User: The target is a putative HicB family RNase H-like nuclease from Acidobacteriaceae.

Target sequence: MSQTLEYKGYSGSVLYSADDKILHGRVIGIRDAITYEGTNVRGLEKNFRAAVDEYLQFCEQESKEPDLPFRGTFNVRLGHELHKRAALYAEEHDQKLNRVVHDALEQFLSRS

Starting nanobody, numbered sequentially: EVQLVESGGGLVQAGGSLRLSCVASGIGANLNNMAWYRQPPGNERDWVATIGNYMKVSADSVKGRFTVSRDNAKNTLYLQMNSLEPEDTATYYCWDYDNRIWGQGTLVTVSS

Predicted structure:
Amino acid sequence: MSQTLEYKGYSGSVLYSADDKILHGRVIGIRDAITYEGTNVRGLEKNFRAAVDEYLQFCEQESKEPDLPFRGTFNVRLGHELHKRAALYAEEHDQKLNRVVHDALEQFLSRS
Amino acid sequence: EVQLVESGGGLVQAGGSLRLSCVASGIGANLNNMAWYRQPPGNERDWVATIGNYMKVSADSVKGRFTVSRDNAKNTLYLQMNSLEPEDTATYYCWDYDNRIWGQGTLVTVSS
């Protein structure tokens, strides 16, 4: 489902603040905290794009490597039993555990 | 000429909060593209947070604990620091990217 803004590989959330009567959001999937806002949909979209461009320019100026979203790795906590079942499955099928998890997630997300 | 004056530093217990201020003055002063940096004793100056025209961004080490903001009516940049740790002990400086000028700094000491 497409409920995010997209620009140069970055995704941004869209939220409404009733108290301030303003739209706002955050860049998703990165460690740096990047936020933006706008008074209407077109303004928010424009400001999101501008925020990403400002961030990239800031990183270049500071010789900082820009955070990239969704690097393809992350930590999970499966609990003892699920971890064991996944590891045994990997051994039985001559696969690495990472591949098992990758295939399982792909299958699960394809059904939504 | 533009001048930046930090204030609000002091001694605070771990877990406490402190708000730093940076007042900009002089012809050409604005808060459009500003940052906070800090210099721990005996170390290099480290970036903390930046506020631009469209974005706010903060370093991973202070994410969720420190918030940069500004009040253009008062020509004042703020750094709200929560959940302070001894490792946050440093002299804090504001930086004006447009005018390329530093403030004189304000010392923050976080005790155990």

All structures and binding effects here are computed, not measured.

The first trial makes binder mutations T50W and M55W in CDR2. T50 touches target F58, and M55 touches target A51, E54, Y55 and F58. Judge the variant: does predicted binding drop?

Advisor: No, it holds about steady, and the start remains the running best. W50 reaches target E54, Y55 and F58, while W55 shifts toward A50. Binder N53 and Y54 lose backbone hydrogen bonds to target E54, perhaps offsetting the added packing.

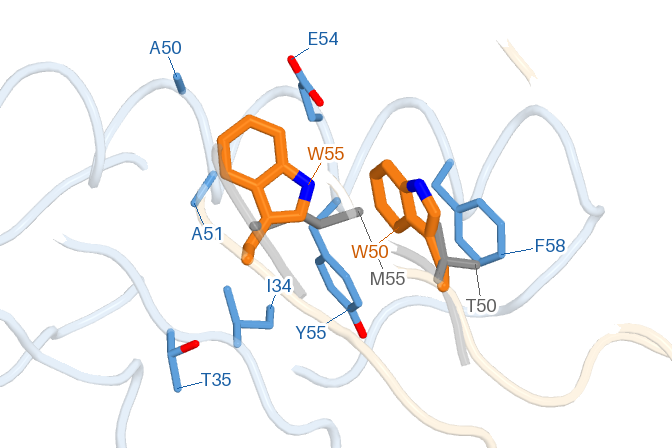
T50W and M55W near target E54, Y55 and F58, with old side chains gray, new ones orange and target residues blue. In every panel, a dashed line is a polar contact in that particular model; the discussion ignores those that don't recur across predictions.

User: Next are Y54W, M55N and K56F. Binder Y54 and M55 lie against the target helix around A51, and K56 pairs backbones with target T35. Assess whether these mutations damage predicted binding.

Advisor: They do; it suffers, and no reliable pose emerges. Polar asparagine may suit methionine's largely hydrophobic surroundings poorly, though any of the three could be responsible.

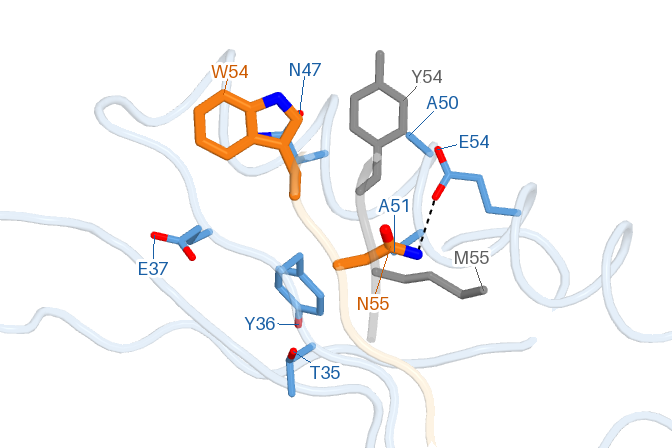
Y54W and M55N near target N47, A50, A51 and E54.

User: Now S58Y and Y97K. Binder S58 grazes target D32 and A33, while Y97, in CDR3, rests on target F58 and E62. Is my colleague right that predicted binding is poorer?

Advisor: No, it is far stronger, making this the running best. K97 forms a salt bridge with target E62 and a hydrogen bond to Q61, while binder Y58 finds no lasting contact. Binder Y54 also gains contacts with target T35, Y36 and N47. Both charge pairing and this resettling may help.

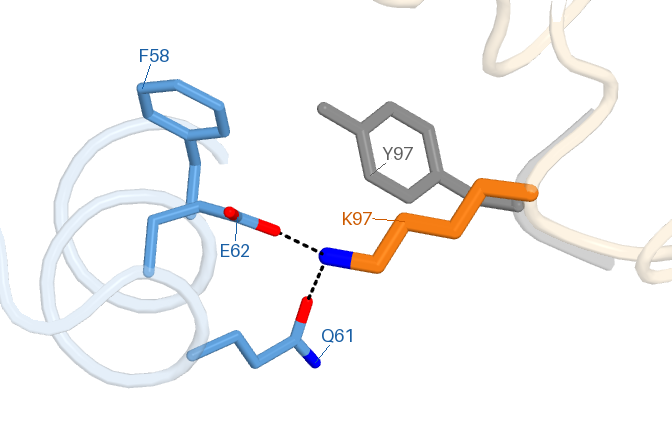
Y97K near target F58, Q61 and E62.

User: Consider Y54N and K56R. Binder Y54 now spans target T35, Y36 and the helix from N47 to E54, and K56 pairs backbones with target A33. Does the modelled variant hold on more tightly?

Advisor: Seemingly not; its grip loosens sharply, and its placement is uncertain. Asparagine is probably too small to replace a ring bridging strand and helix.

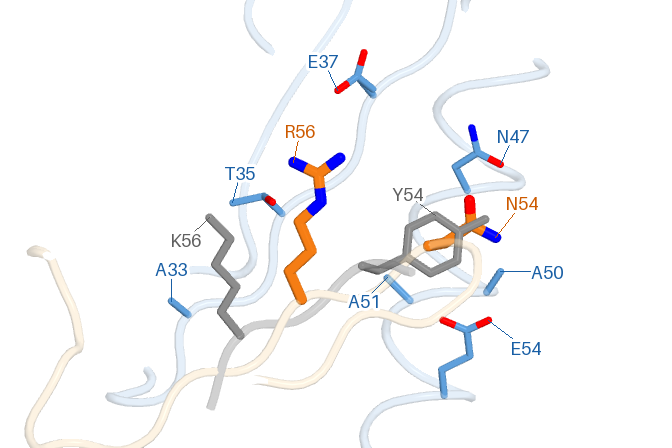
Y54N and K56R near target A33, T35, N47 and E54.

User: Y54I and K56N change the same positions, alongside V57T. Binder V57 contacts target D32, Y55, F58 and K64. Does predicted binding drop?

Advisor: Yes, steeply, with no dependable pose. Isoleucine lacks tyrosine's flat ring and hydroxyl, and threonine puts a polar group beside two target aromatics. Either could hurt.

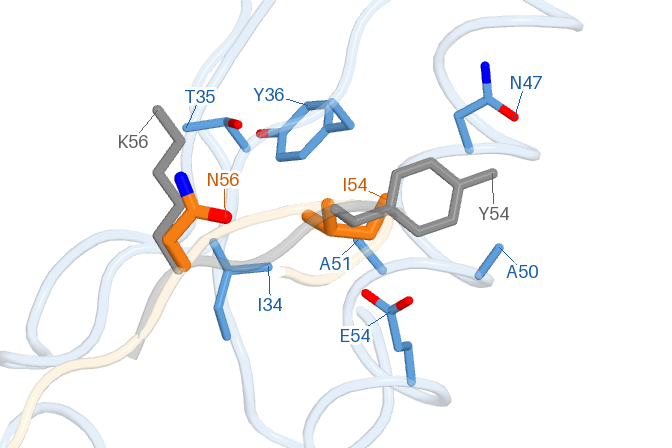
Y54I and K56N, overlaid on the earlier design's pose, near target T35, Y36 and N47.

User: Next come V57I, Y58N and K97Y. Binder V57 sits by target Y55 and F58, Y58 has no stable partner, and K97 bonds to target Q61 and E62. Assess whether predicted binding is damaged.

Advisor: It isn't; it improves, and this becomes the running best. I57 additionally reaches target C59, plausibly filling its site better, and N58's backbone bonds to target K64. Y97 touches target F58 and hydrogen-bonds to E62, as binder Y37 now also does. The salt bridge thus appears dispensable.

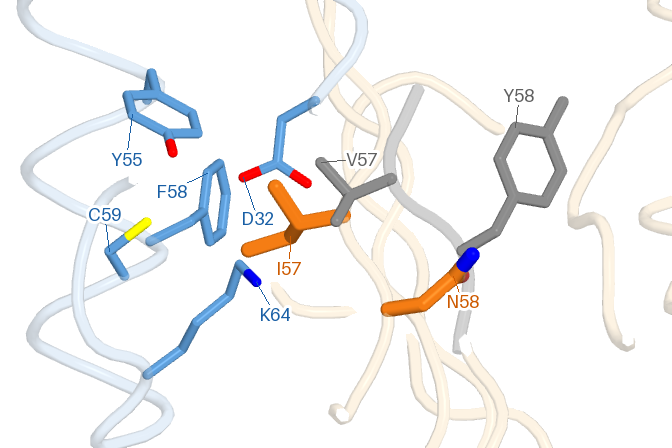
V57I and Y58N near target D32, Y55, F58, C59 and K64.

User: Take N33T, N53R and Y54R. Binder N33, in CDR1, touches target F58, N53 hydrogen-bonds to target E54, and Y54 bridges strand and helix. My colleague expects poorer binding; what is your opinion?

Advisor: The predictions agree, by a wide margin. T33 still touches target F58, but R53 finds no steady partner. R54 keeps bonds to target T35 and N47 yet packs only against A51, so lost ring packing is a likely contributor.

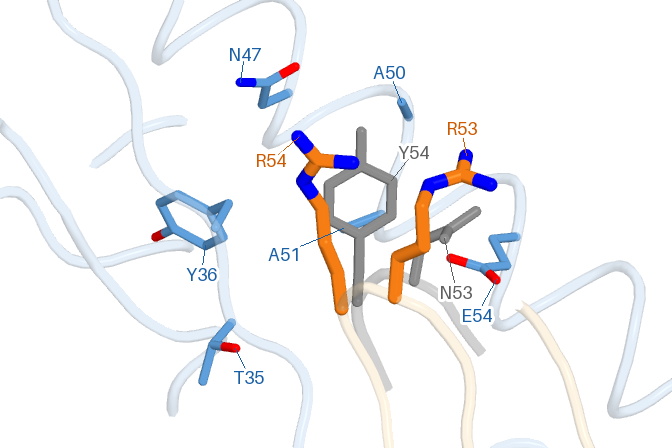
N53R and Y54R near target T35, N47, A51 and E54.

User: What about N53R with I57E? Binder N53 bonds to target E54, and I57 nestles among target D32, Y55, F58, C59 and K64. Is the modelled hold tighter?

Advisor: Seemingly not; it is much looser, with no settled pose. Glutamate would bring a negative charge into a partly hydrophobic site beside target D32, although N53R may share the blame.

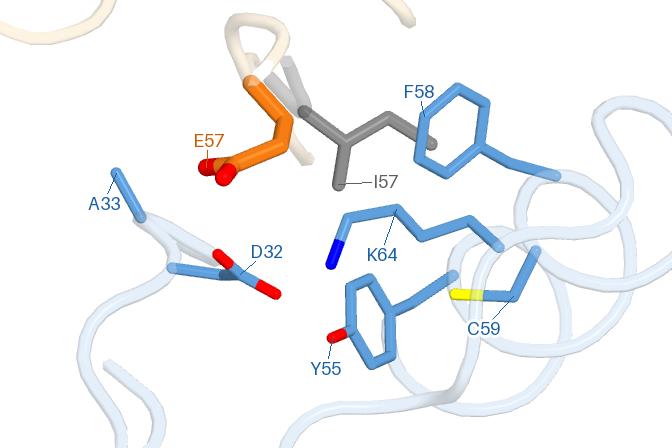
I57E near target D32, Y55, F58 and K64.

User: Judge Y54N, I57V and N58V. Binder Y54 and I57 each pack broadly, and N58's backbone bonds to target K64. Does predicted binding drop?

Advisor: Yes, heavily, and no trustworthy pose remains. Valine at 57 served in earlier designs, so the missing tyrosine is a likelier cause, with N58V's share unknown.

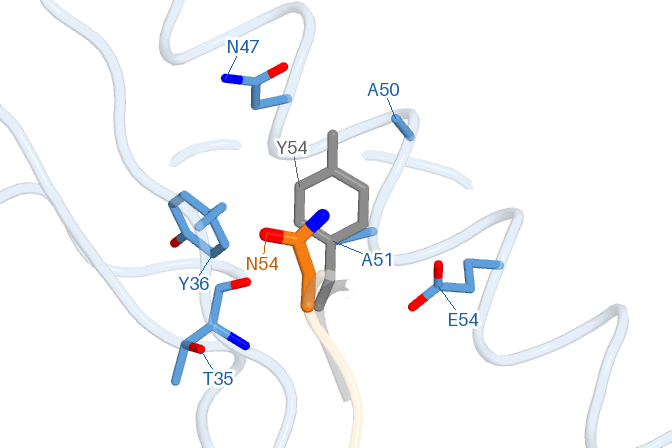
Y54N, overlaid on the earlier design's pose, near target Y36, N47 and A51.

User: Now M55I, K56I and N99L. Binder M55 contacts target I34, E54, Y55 and F58, K56 pairs backbones with target A33, and N99, in CDR3, has no regular partner. Assess whether they damage predicted binding.

Advisor: They don't; it improves, giving a new running best. Both isoleucines keep their predecessors' contacts, L99 remains unengaged, and binder N53 loses one bond to target E54. The contacts don't explain the gain. Beta-branched residues may steady the extended backbone that pairs with the target strand.

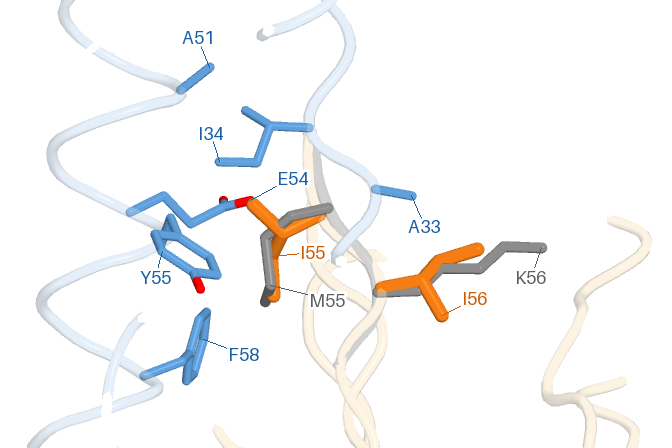
M55I and K56I near target A33, I34, Y55 and F58.

User: Next are N33L, I56V and Y97F. Binder N33 and Y97 touch target F58, Y97 hydrogen-bonds to target E62, and I56 pairs with target A33. Is my colleague right to expect poorer binding?

Advisor: Yes, it is predicted to be far poorer. V56 keeps the pairing, but L33 moves to target E54. F97 touches target F58, Q61 and E62 without the hydrogen bond, and binder I57 loses target C59 and K64. The missing hydroxyl may matter, but it is not tested alone.

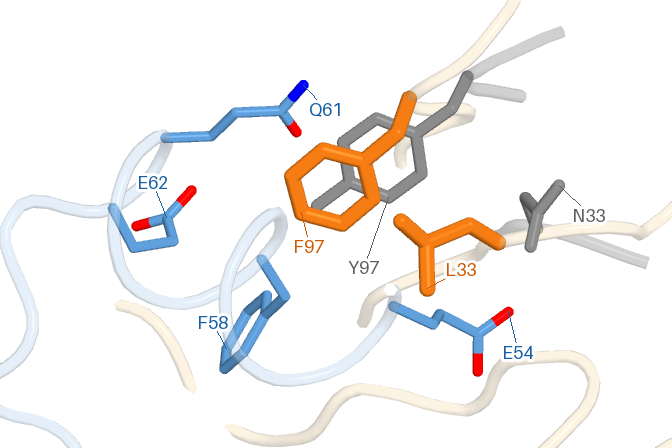
N33L and Y97F near target E54, F58, Q61 and E62.

User: Consider G52L and Y54R. Binder G52 only brushes target E54 and F58, while Y54 spans strand and helix. Does the modelled variant grip more tightly?

Advisor: Seemingly not; its grip weakens greatly. L52 presses on target E54 and F58, and R54 leaves the helix for a salt bridge with target E37. Binder Y37 and N53 lose their bonds to target E62 and E54. The new charge pair apparently cannot make up for these losses.

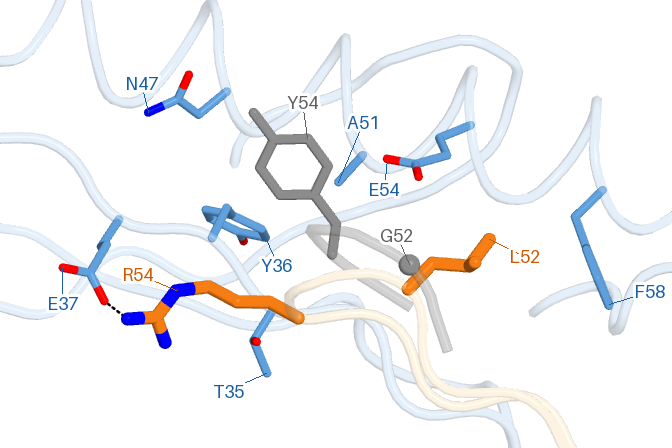
G52L and Y54R near target T35, E37, E54 and F58.

User: Judge Y54I with I57Y. Binder Y54 covers target Y36, A50 and A51, and I57 lies by target Y55, F58 and C59. Does predicted binding drop?

Advisor: Yes, sharply, leaving the pose undefined. Exchanging these side chains may underfill one site and crowd the other.

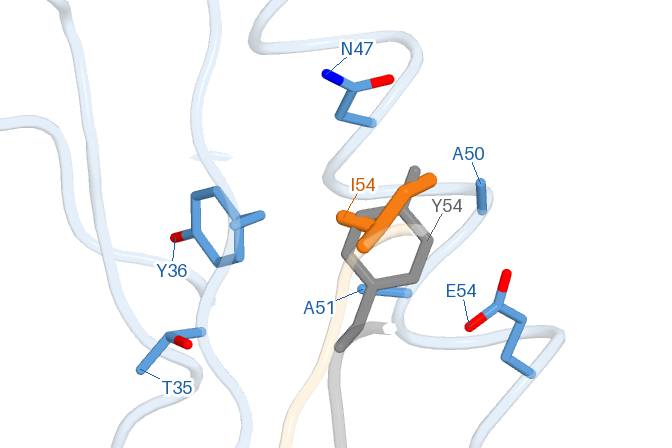
Y54I near target Y36, N47, A50 and A51.

User: Now N53Y, I57F and Y97D. Binder N53's backbone bonds to target E54, I57 contacts target Y55 and F58, and Y97 bonds to target E62. Assess whether predicted binding is damaged.

Advisor: It is, severely, and no convincing pose appears. Aspartate could repel target E62, and the new rings may be too bulky.

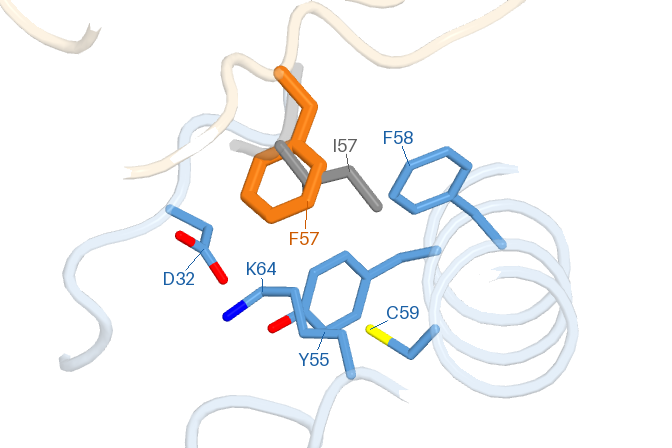
I57F near target Y55, F58 and C59.

User: Take Y54F and I57V. Binder Y54 hydrogen-bonds to target N47, and I57 touches target D32, Y55, F58, C59 and K64. Does the variant bind more poorly, as my colleague thinks?

Advisor: Yes, the predictions side with your colleague. F54 retains most of the packing but loses the bond to target N47, and V57 touches only target Y55 and K64. The retained ring may explain why the loss is smaller than with non-aromatic replacements.

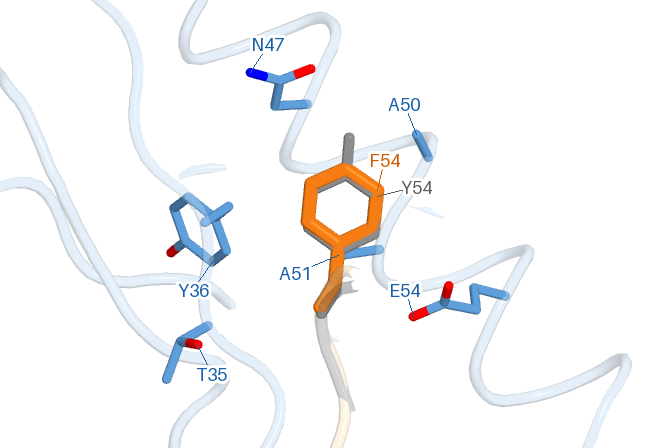
Y54F near target Y36, N47, A51 and E54.

User: Consider I57Y and Y97R. Binder I57 lies beside target Y55 and F58, and Y97 meets target F58 and E62. Is the modelled hold tighter?

Advisor: Seemingly not; it is far weaker, without a credible pose. Lysine was accommodated at 97, so crowding by tyrosine at 57 is the stronger suspect, though arginine is not cleared.

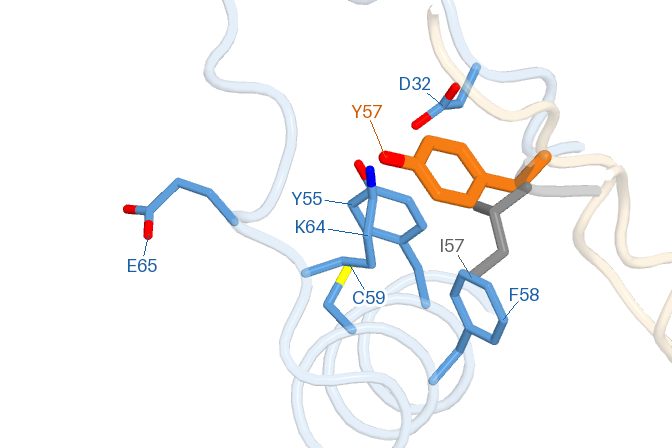
I57Y near target Y55, F58, C59 and K64.

User: Which design is best overall, and what does this target want?

Advisor: The best carries M55I, K56I, V57I, S58N and N99L. It has a confidently modelled interface and is predicted to bind far better than the start.

Final sequence: EVQLVESGGGLVQAGGSLRLSCVASGIGANLNNMAWYRQPPGNERDWVATIGNYIIINADSVKGRFTVSRDNAKNTLYLQMNSLEPEDTATYYCWDYDLRIWGQGTLVTVSS

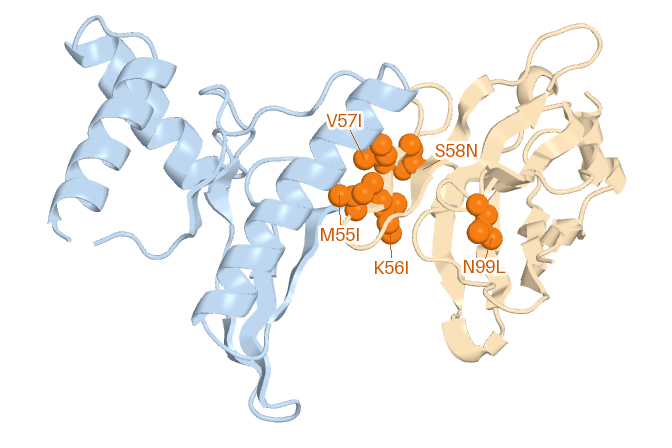
The final complex, with the target pale blue, the binder pale orange and side chains that differ from the start as orange spheres.

The predictions favor a CDR2 that pairs backbones with target A33 and T35 while packing against the neighboring helix. Binder position 54 does best as tyrosine, with its ring between strand and helix and a hydrogen bond to target N47. Isoleucine suits binder 55 and 57, around target Y55 and F58, and also 56, which binds through its backbone. Binder Y37 and Y97 supply hydrogen bonds to target E62.

The predictions disfavor replacing binder Y54, putting aromatic or polar side chains at 57, enlarging 52 or 53, and leaving 97 without a hydrogen-bond donor. Every trial combines mutations, so these single-position preferences remain inferences.